# Shaping a Minibinder for a Cyanobacterial Lipoprotein

The target is a lipoprotein from Cyanobacteriota, or possibly one domain of it: MIRVALLFSLVLVTGCSSPRPTPRPDLNGLLRQSVNSRRDPSLGGRWLASLGQRNGRERVELIDLRNRSPVPLPGLNRADAQPISVSVSGDGQRLAVVQQREDRTELVLYRRKIGATQRLPLDPPGVPRSVSLDGSGRRLAVQVSRNGRWDVDLIRLP

The starting design is a 64-residue minibinder: HRPKYRATLRKDGSLVVERLADDPDDDNEVVAVVPADPSGSAGFKLLAAAILELGDDLEVVIEQ

Computed backbone of the complex, before any changes:
């Protein structure tokens, strides 16, 4: 019950204290400057992943909210791949990405410490659509299409 | 063995979460609604968080 209430009452739960709204410096500016060019947000701790658009093409972006600066993601935004969905772990070190290549849609795990993607197989095979990493970065939910039906796969990661 | 919650991910991408009544004569209670998000996957992402948190207490319905 309590864990469910925390998950679903982010909007409905009011704390016992009466906090005054505090200006969130530059978060509103970040949202406004990329409203038409940013979608599919994922928050992990202080890290915000999203799909940013430039010249009609989307790319994975990662922002460190503590200093409000973009994070380089070497080896992730390849020219031959277009991202569809992104999620970031709580420590900001792992990103799960669904990306469309020329002839397939694939699920990859990007590890920042290595600067490389690793393709994650789906068994049975299917077409991934959306991803969600948990805070630990070791559990991943994937929305997958198989034979005209939608499934949700749960994948454990080392 | 009976789940306590049901999450339905609708075709439009919206999510509805209900608490299942113990008494079959009672209606279930809607405890969360995530509206459709045509620019993203908010419903799926909340569903994923619920699956990971609630485990076997959650019945998942993917509307086809």
């Amino acid at each position: 019950m309590i864990r469910v209430a925390l998950l679903f009452s982010l909007v409905l739960v009011t704390g016992c204290s009466s906090p005054r709204p505090t200006p969130r410096p530059d978060l509103n500016g970040l949202l406004r400057q990329s409203v038409n060019s940013r979608r599919d947000p994922s928050l992990g701790g202080r890290w915000l992943a999203s799909l940013g658009q430039r010249n009609g093409r989307e790319r994975v972006e990662l922002i460190d909210l503590r200093n409000r600066s973009p994070v380089p993601l070497p080896g992730l935004n390849r020219a031959d791949a277009q991202p569809i969905s992104v999620s970031v772990s709580g420590d900001g070190q792992r990103l799960a990405v669904v990306q469309q290549r020329e002839d397939r849609t694939e699920l990859v795990l990007y590890r920042r410490k290595i600067g490389a993607t690793q393709r994650l197989p789906l068994d049975p095979p299917g077409v991934p659509r959306s991803v969600s990493l948990d805070g630990s970065g070791r559990r991943l939910a994937v929305q997958v299409s198989r034979n005209g039906r939608w499934d949700v796969d749960l994948i454990r990661l080392p | 063995h009976r789940p306590k919650y049901r999450a339905t991910l609708r075709k439009d991408g919206s999510l509805v979460v209900e608490r299942l009544a113990d008494d079959p004569d009672d209606d279930n209670e809607v405890v969360a609604v995530v509206p459709a998000d045509p620019s993203g996957s908010a419903g799926f992402k909340l569903l994923a968080a619920a699956i990971l948190e609630l485990g076997d207490d959650l019945e998942v319905v993917i509307e086809q």

The site lies mostly on the target's strands, which offer nonpolar side chains (A141, W150, V152, L154) among polar ones (R129, S130, R139, Q143). Target loops supply the acidic D40 and D134, and a helical stretch adds R3, L7 and F8. All structures and outcomes here are a model's predictions, plausible but untested by experiment.

## Round 1: Position 62

What happens with I to F at position 62, in the binder's fourth strand? Predicted binding is greatly reduced. Isoleucine rests against target W150 and V152, whereas the mutant cannot be placed reliably. A flat ring may fit this patch less well than a compact, branched chain.

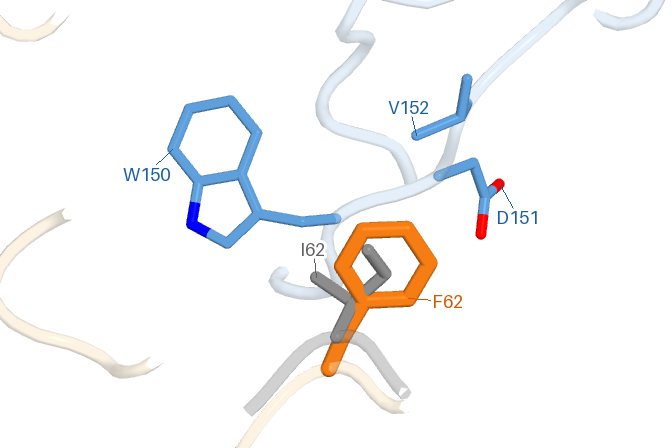
I (gray) to F (orange) at position 62, overlaid on the earlier pose, with target W150, D151 and V152 in blue. Throughout, dashed lines are the polar contacts of just the one model drawn; the description keeps to bonds found in a majority of the models.

## Round 2: Position 52

How does L to Q at position 52, in the binder's helix, fare? It underperforms in silico. Leucine lies against target D134 and R139, its backbone hydrogen-bonded to R139. With glutamine the docking becomes uncertain, suggesting that nonpolar contact matters even beside charged residues.

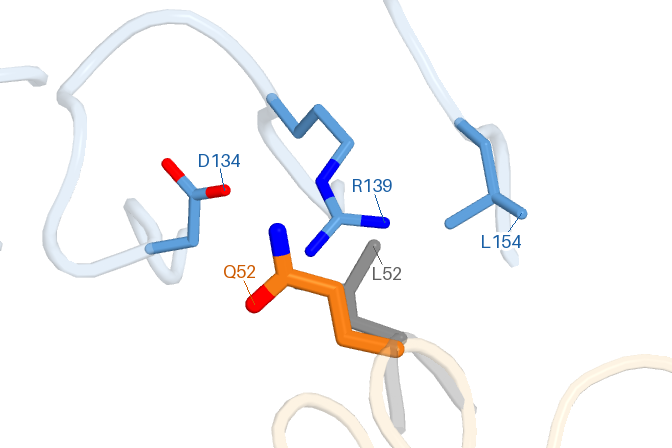
L to Q at position 52, overlaid on the earlier pose, with target D134, R139 and L154.

## Round 3: Position 41

And S to H at position 41, also in the helix? This variant is predicted to bind better and becomes the incumbent, the design that subsequent mutations build on.

Serine only hydrogen-bonds to target D40. Histidine nestles against target D40, S85, R129 and S130, hydrogen-bonding to S130 and the I84 backbone. Its polar ring plausibly fills space that serine cannot reach. Hydrogen bonds also appear between the binder's G40 backbone and target R129, and between binder K45 and the target's V131 backbone.

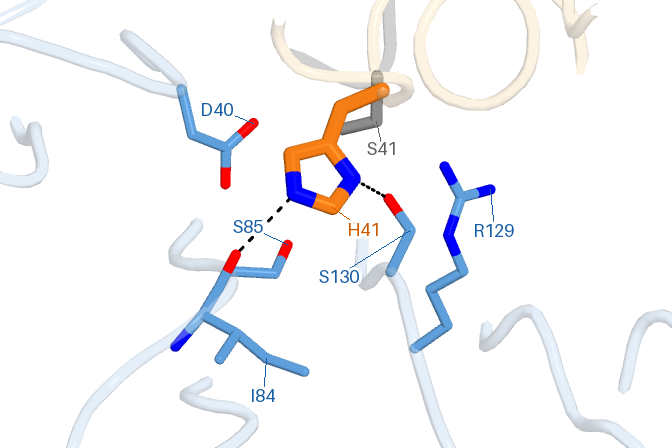
S to H at position 41, with target D40, I84, S85, R129 and S130.

## Round 4: Position 45

What does K to V at position 45, one helical turn along, do? Predicted affinity is much lower. Lysine forms a salt bridge with target D40 and hydrogen-bonds to the target backbone at V86 and V131. Valine's short, uncharged side chain can do neither, which probably explains why no dependable complex emerges.

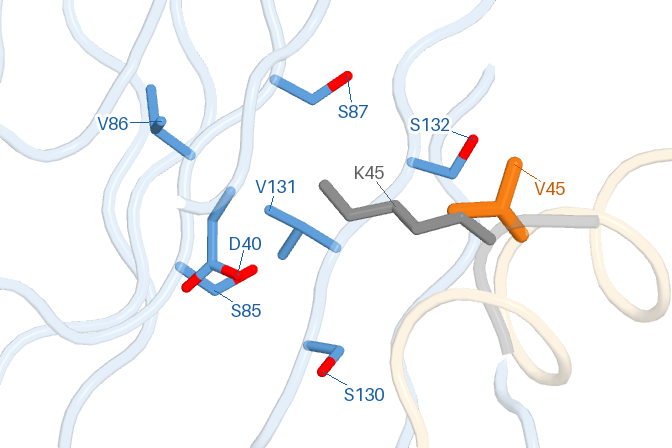
K to V at position 45, with target residues including D40, V86 and V131.

## Round 5: Position 47

What about L to W at position 47, in the same helix? It is predicted to be very harmful. Leucine only grazes target V152, so lost contact hardly explains the mutant's uncertain placement. The bulky indole may crowd the interface or the binder's own core.

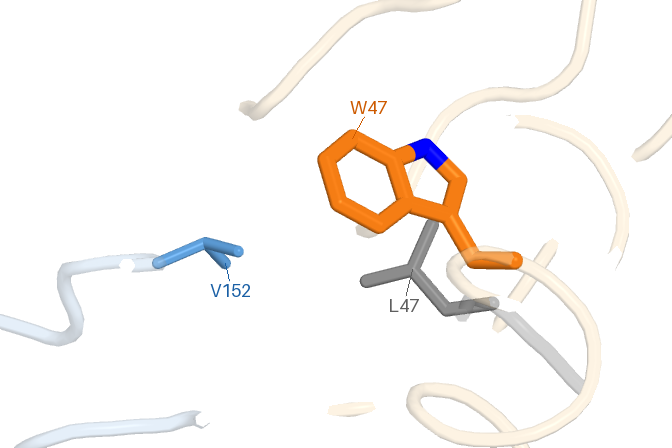
L to W at position 47, with target V152.

## Round 6: Position 53

Where does E to H at position 53, further along the helix, leave us? Predicted binding is essentially unchanged, and the incumbent stays. Glutamate leans on target R3, while histidine finds no lasting partner, so that contact appears dispensable.

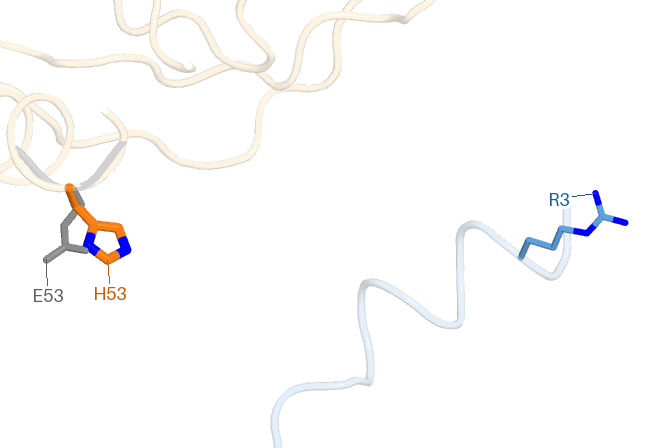
E to H at position 53, with target R3.

## Round 7: Position 5

What follows from Y to M at position 5, in the binder's first strand? The mutation is predicted to be harmless, but is not kept. Tyrosine's contact with target F8 disappears, the binder shifts, and its L52 backbone gains a hydrogen bond to target R139. Loss and gain may roughly cancel.

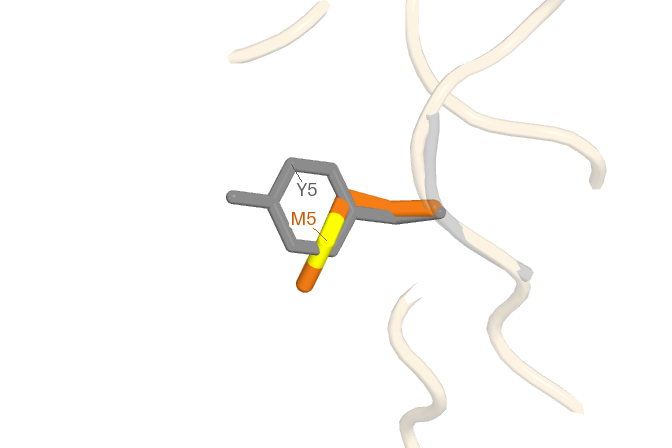
Y to M at position 5, with the old binder overlaid on the new pose.

## Round 8: Position 64

How does Q to A at position 64, the binder's C-terminus, compare? It is predicted to bind worse. Glutamine lies along target R149 and hydrogen-bonds to the target's W150 backbone. Alanine lacks both the reach and the amide, a likely reason its docking is in doubt.

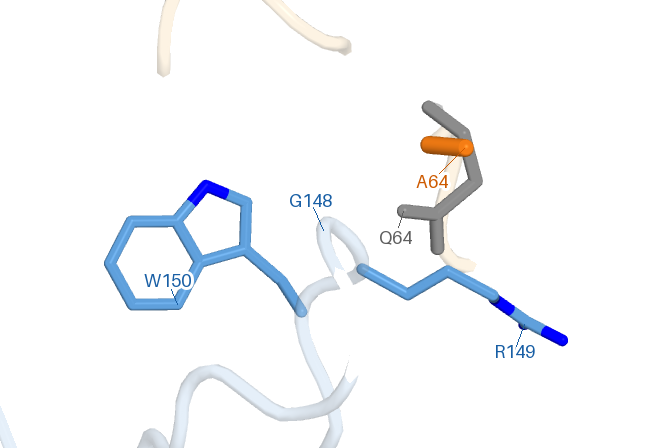
Q to A at position 64, with target G148, R149 and W150.

## Round 9: Position 9

What would you expect of L to I at position 9, in the first strand? It underperforms badly in silico. Leucine merely brushes target Q143, so the contacts do not explain why the complex becomes ill-defined. Branching nearer the backbone might disturb the binder's internal packing.

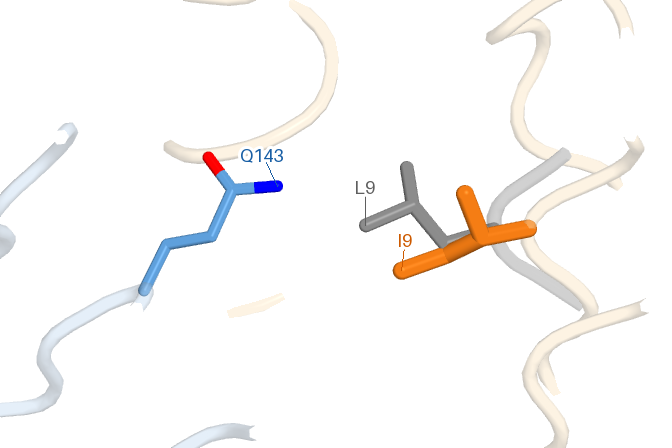
L to I at position 9, overlaid on the earlier pose, with target Q143.

## Round 10: Position 33

And V to N at position 33, in the third strand? Predicted affinity is about the same, so valine stays. It only skims target V11, and asparagine makes no persistent contact, consistent with a position on the fringe of the site.

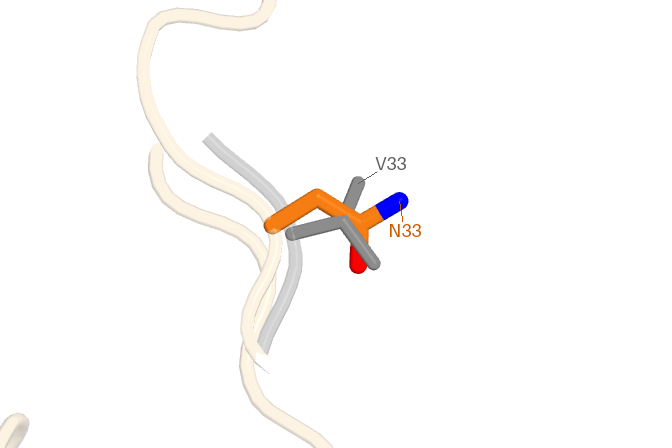
V to N at position 33 of the binder.

## Round 11: Position 62

Back in the fourth strand, what does I to E at position 62 bring? The variant is predicted to bind far worse. The incumbent's isoleucine meets target W150, D151 and V152, but glutamate yields no trustworthy arrangement. Its negative charge is probably costly against nonpolar side chains and near an aspartate.

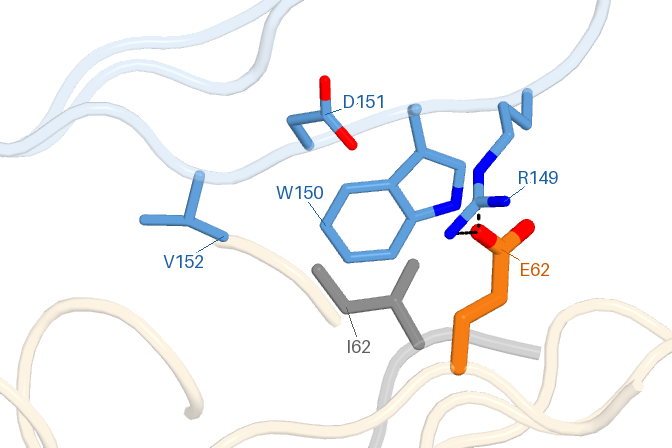
I to E at position 62, with target R149, W150, D151 and V152.

## Round 12: Position 13

How about G to Q at position 13, in the second strand? It outperforms the incumbent in silico and replaces it.

Glycine has no stable contact, whereas glutamine reaches target R129 and hydrogen-bonds to both it and target Q143. An amide can donate and accept hydrogen bonds, which seems to suit this polar pair. The binder also repositions, bringing its E53 against target L7 and restoring the hydrogen bond from its L52 backbone to target R139.

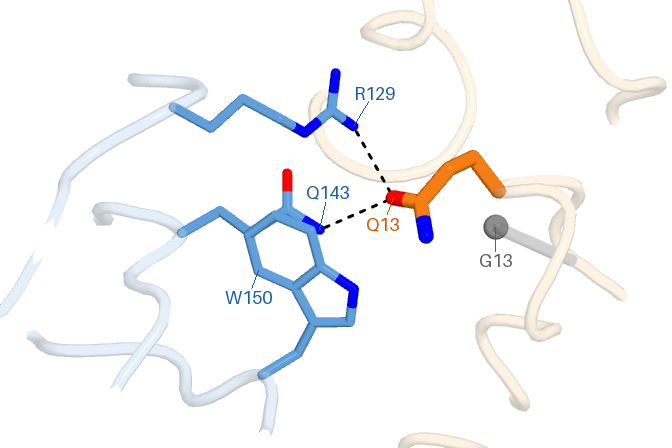
G to Q at position 13, with target R129, Q143 and W150.

## Round 13: Position 44

What comes of F to Y at position 44, in the helix? Predicted binding is sharply reduced. Phenylalanine sits among target S130, V131, A141, V142, Q143 and V152. Tyrosine adds only a hydroxyl, yet leaves the placement unresolved, perhaps because the pocket offers that group neither room nor a partner.

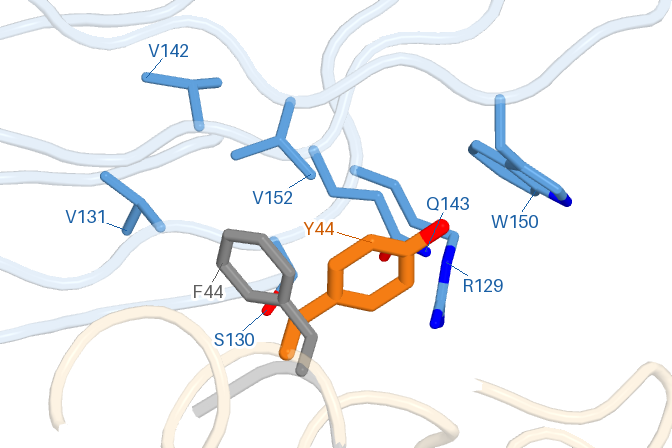
F to Y at position 44, overlaid on the earlier pose, with target residues including S130, V131, V142, Q143 and V152.

## Round 14: Position 52

Staying in the helix, how does L to F at position 52 turn out? Predicted affinity is much higher, making this the incumbent.

Phenylalanine keeps leucine's contacts with target D134 and R139, including the backbone hydrogen bond, and extends to target S132, L133, L140 and A141. The binder shifts, and its Q13 loses its packing against target R129. Broader nonpolar coverage probably outweighs that loss, a reading that also fits glutamine's poorer showing at position 52.

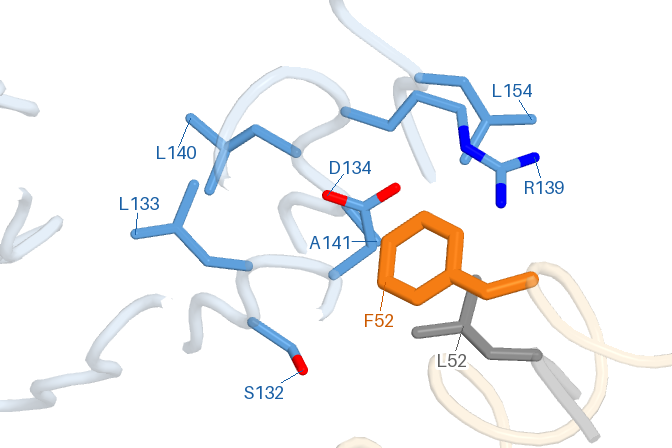
L to F at position 52, with target residues including S132, L133, D134, R139, L140 and A141.

## Round 15: Position 45

What is the effect of K to L at position 45, in the helix? It is predicted to be severely harmful. Lysine's salt bridge to target D40 and hydrogen bond to the target's V86 backbone become impossible, and no clear binding mode remains. Leucine is longer than valine yet fares similarly, pointing to the missing charged amine.

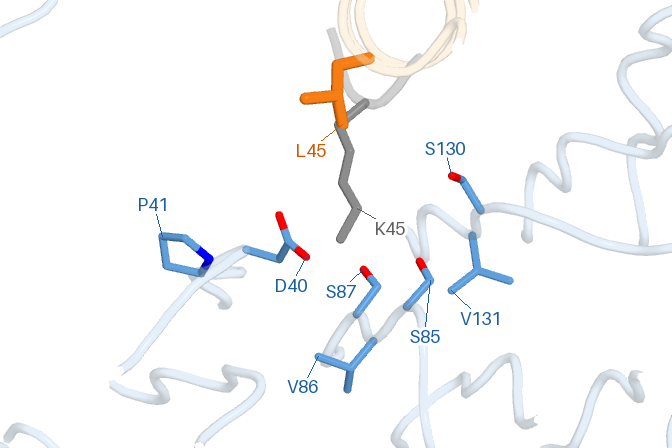
K to L at position 45, with target residues including D40, P41 and V86.

## Round 16: Position 62

What do we get from I to W at position 62, in the fourth strand? Predicted affinity is lower, and isoleucine stays. Tryptophan retains the contacts with target W150 and V152 and adds target Q143 and D151, so the contacts alone do not explain the decline. Nor does size, since the smaller phenylalanine costs more, albeit in an earlier design.

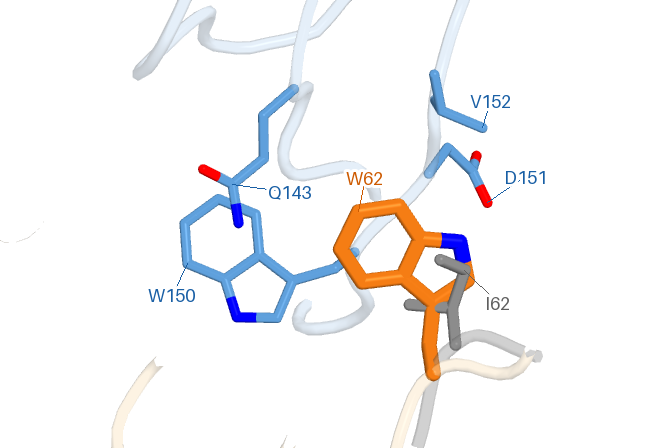
I to W at position 62, with target Q143, W150, D151 and V152.

## What the target wants

The best design of the series combines S to H at position 41, G to Q at position 13 and L to F at position 52, and is predicted to bind far better than the start.

Its sequence is: HRPKYRATLRKDQSLVVERLADDPDDDNEVVAVVPADPSGHAGFKLLAAAIFELGDDLEVVIEQ

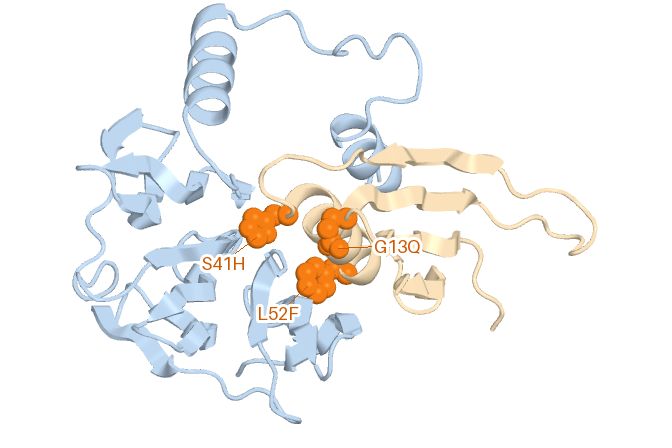
The final complex, with the target pale blue, the binder pale orange and the changed side chains Q13, H41 and F52 as orange spheres.

The predictions favor a binder helix that presents phenylalanines at positions 44 and 52 to the target's strands, a lysine at 45 to target D40, and a hydrogen-bonding histidine at 41 to target I84 and S130. Around that helix, they favor glutamine at 13 for target R129 and Q143, isoleucine at 62 for target W150 and V152, and glutamine at 64 for the target's W150 backbone.

They disfavor nonpolar replacements at binder position 45, a hydroxyl on the ring at 44, a polar amide at 52, aromatic or acidic residues at 62, and truncation at 64. Binder positions 5, 33 and 53 tolerate the mutations tried. Slight contact does not guarantee such freedom, however: the predictions strongly favor keeping the binder's L9 and L47, though both hardly reach the target.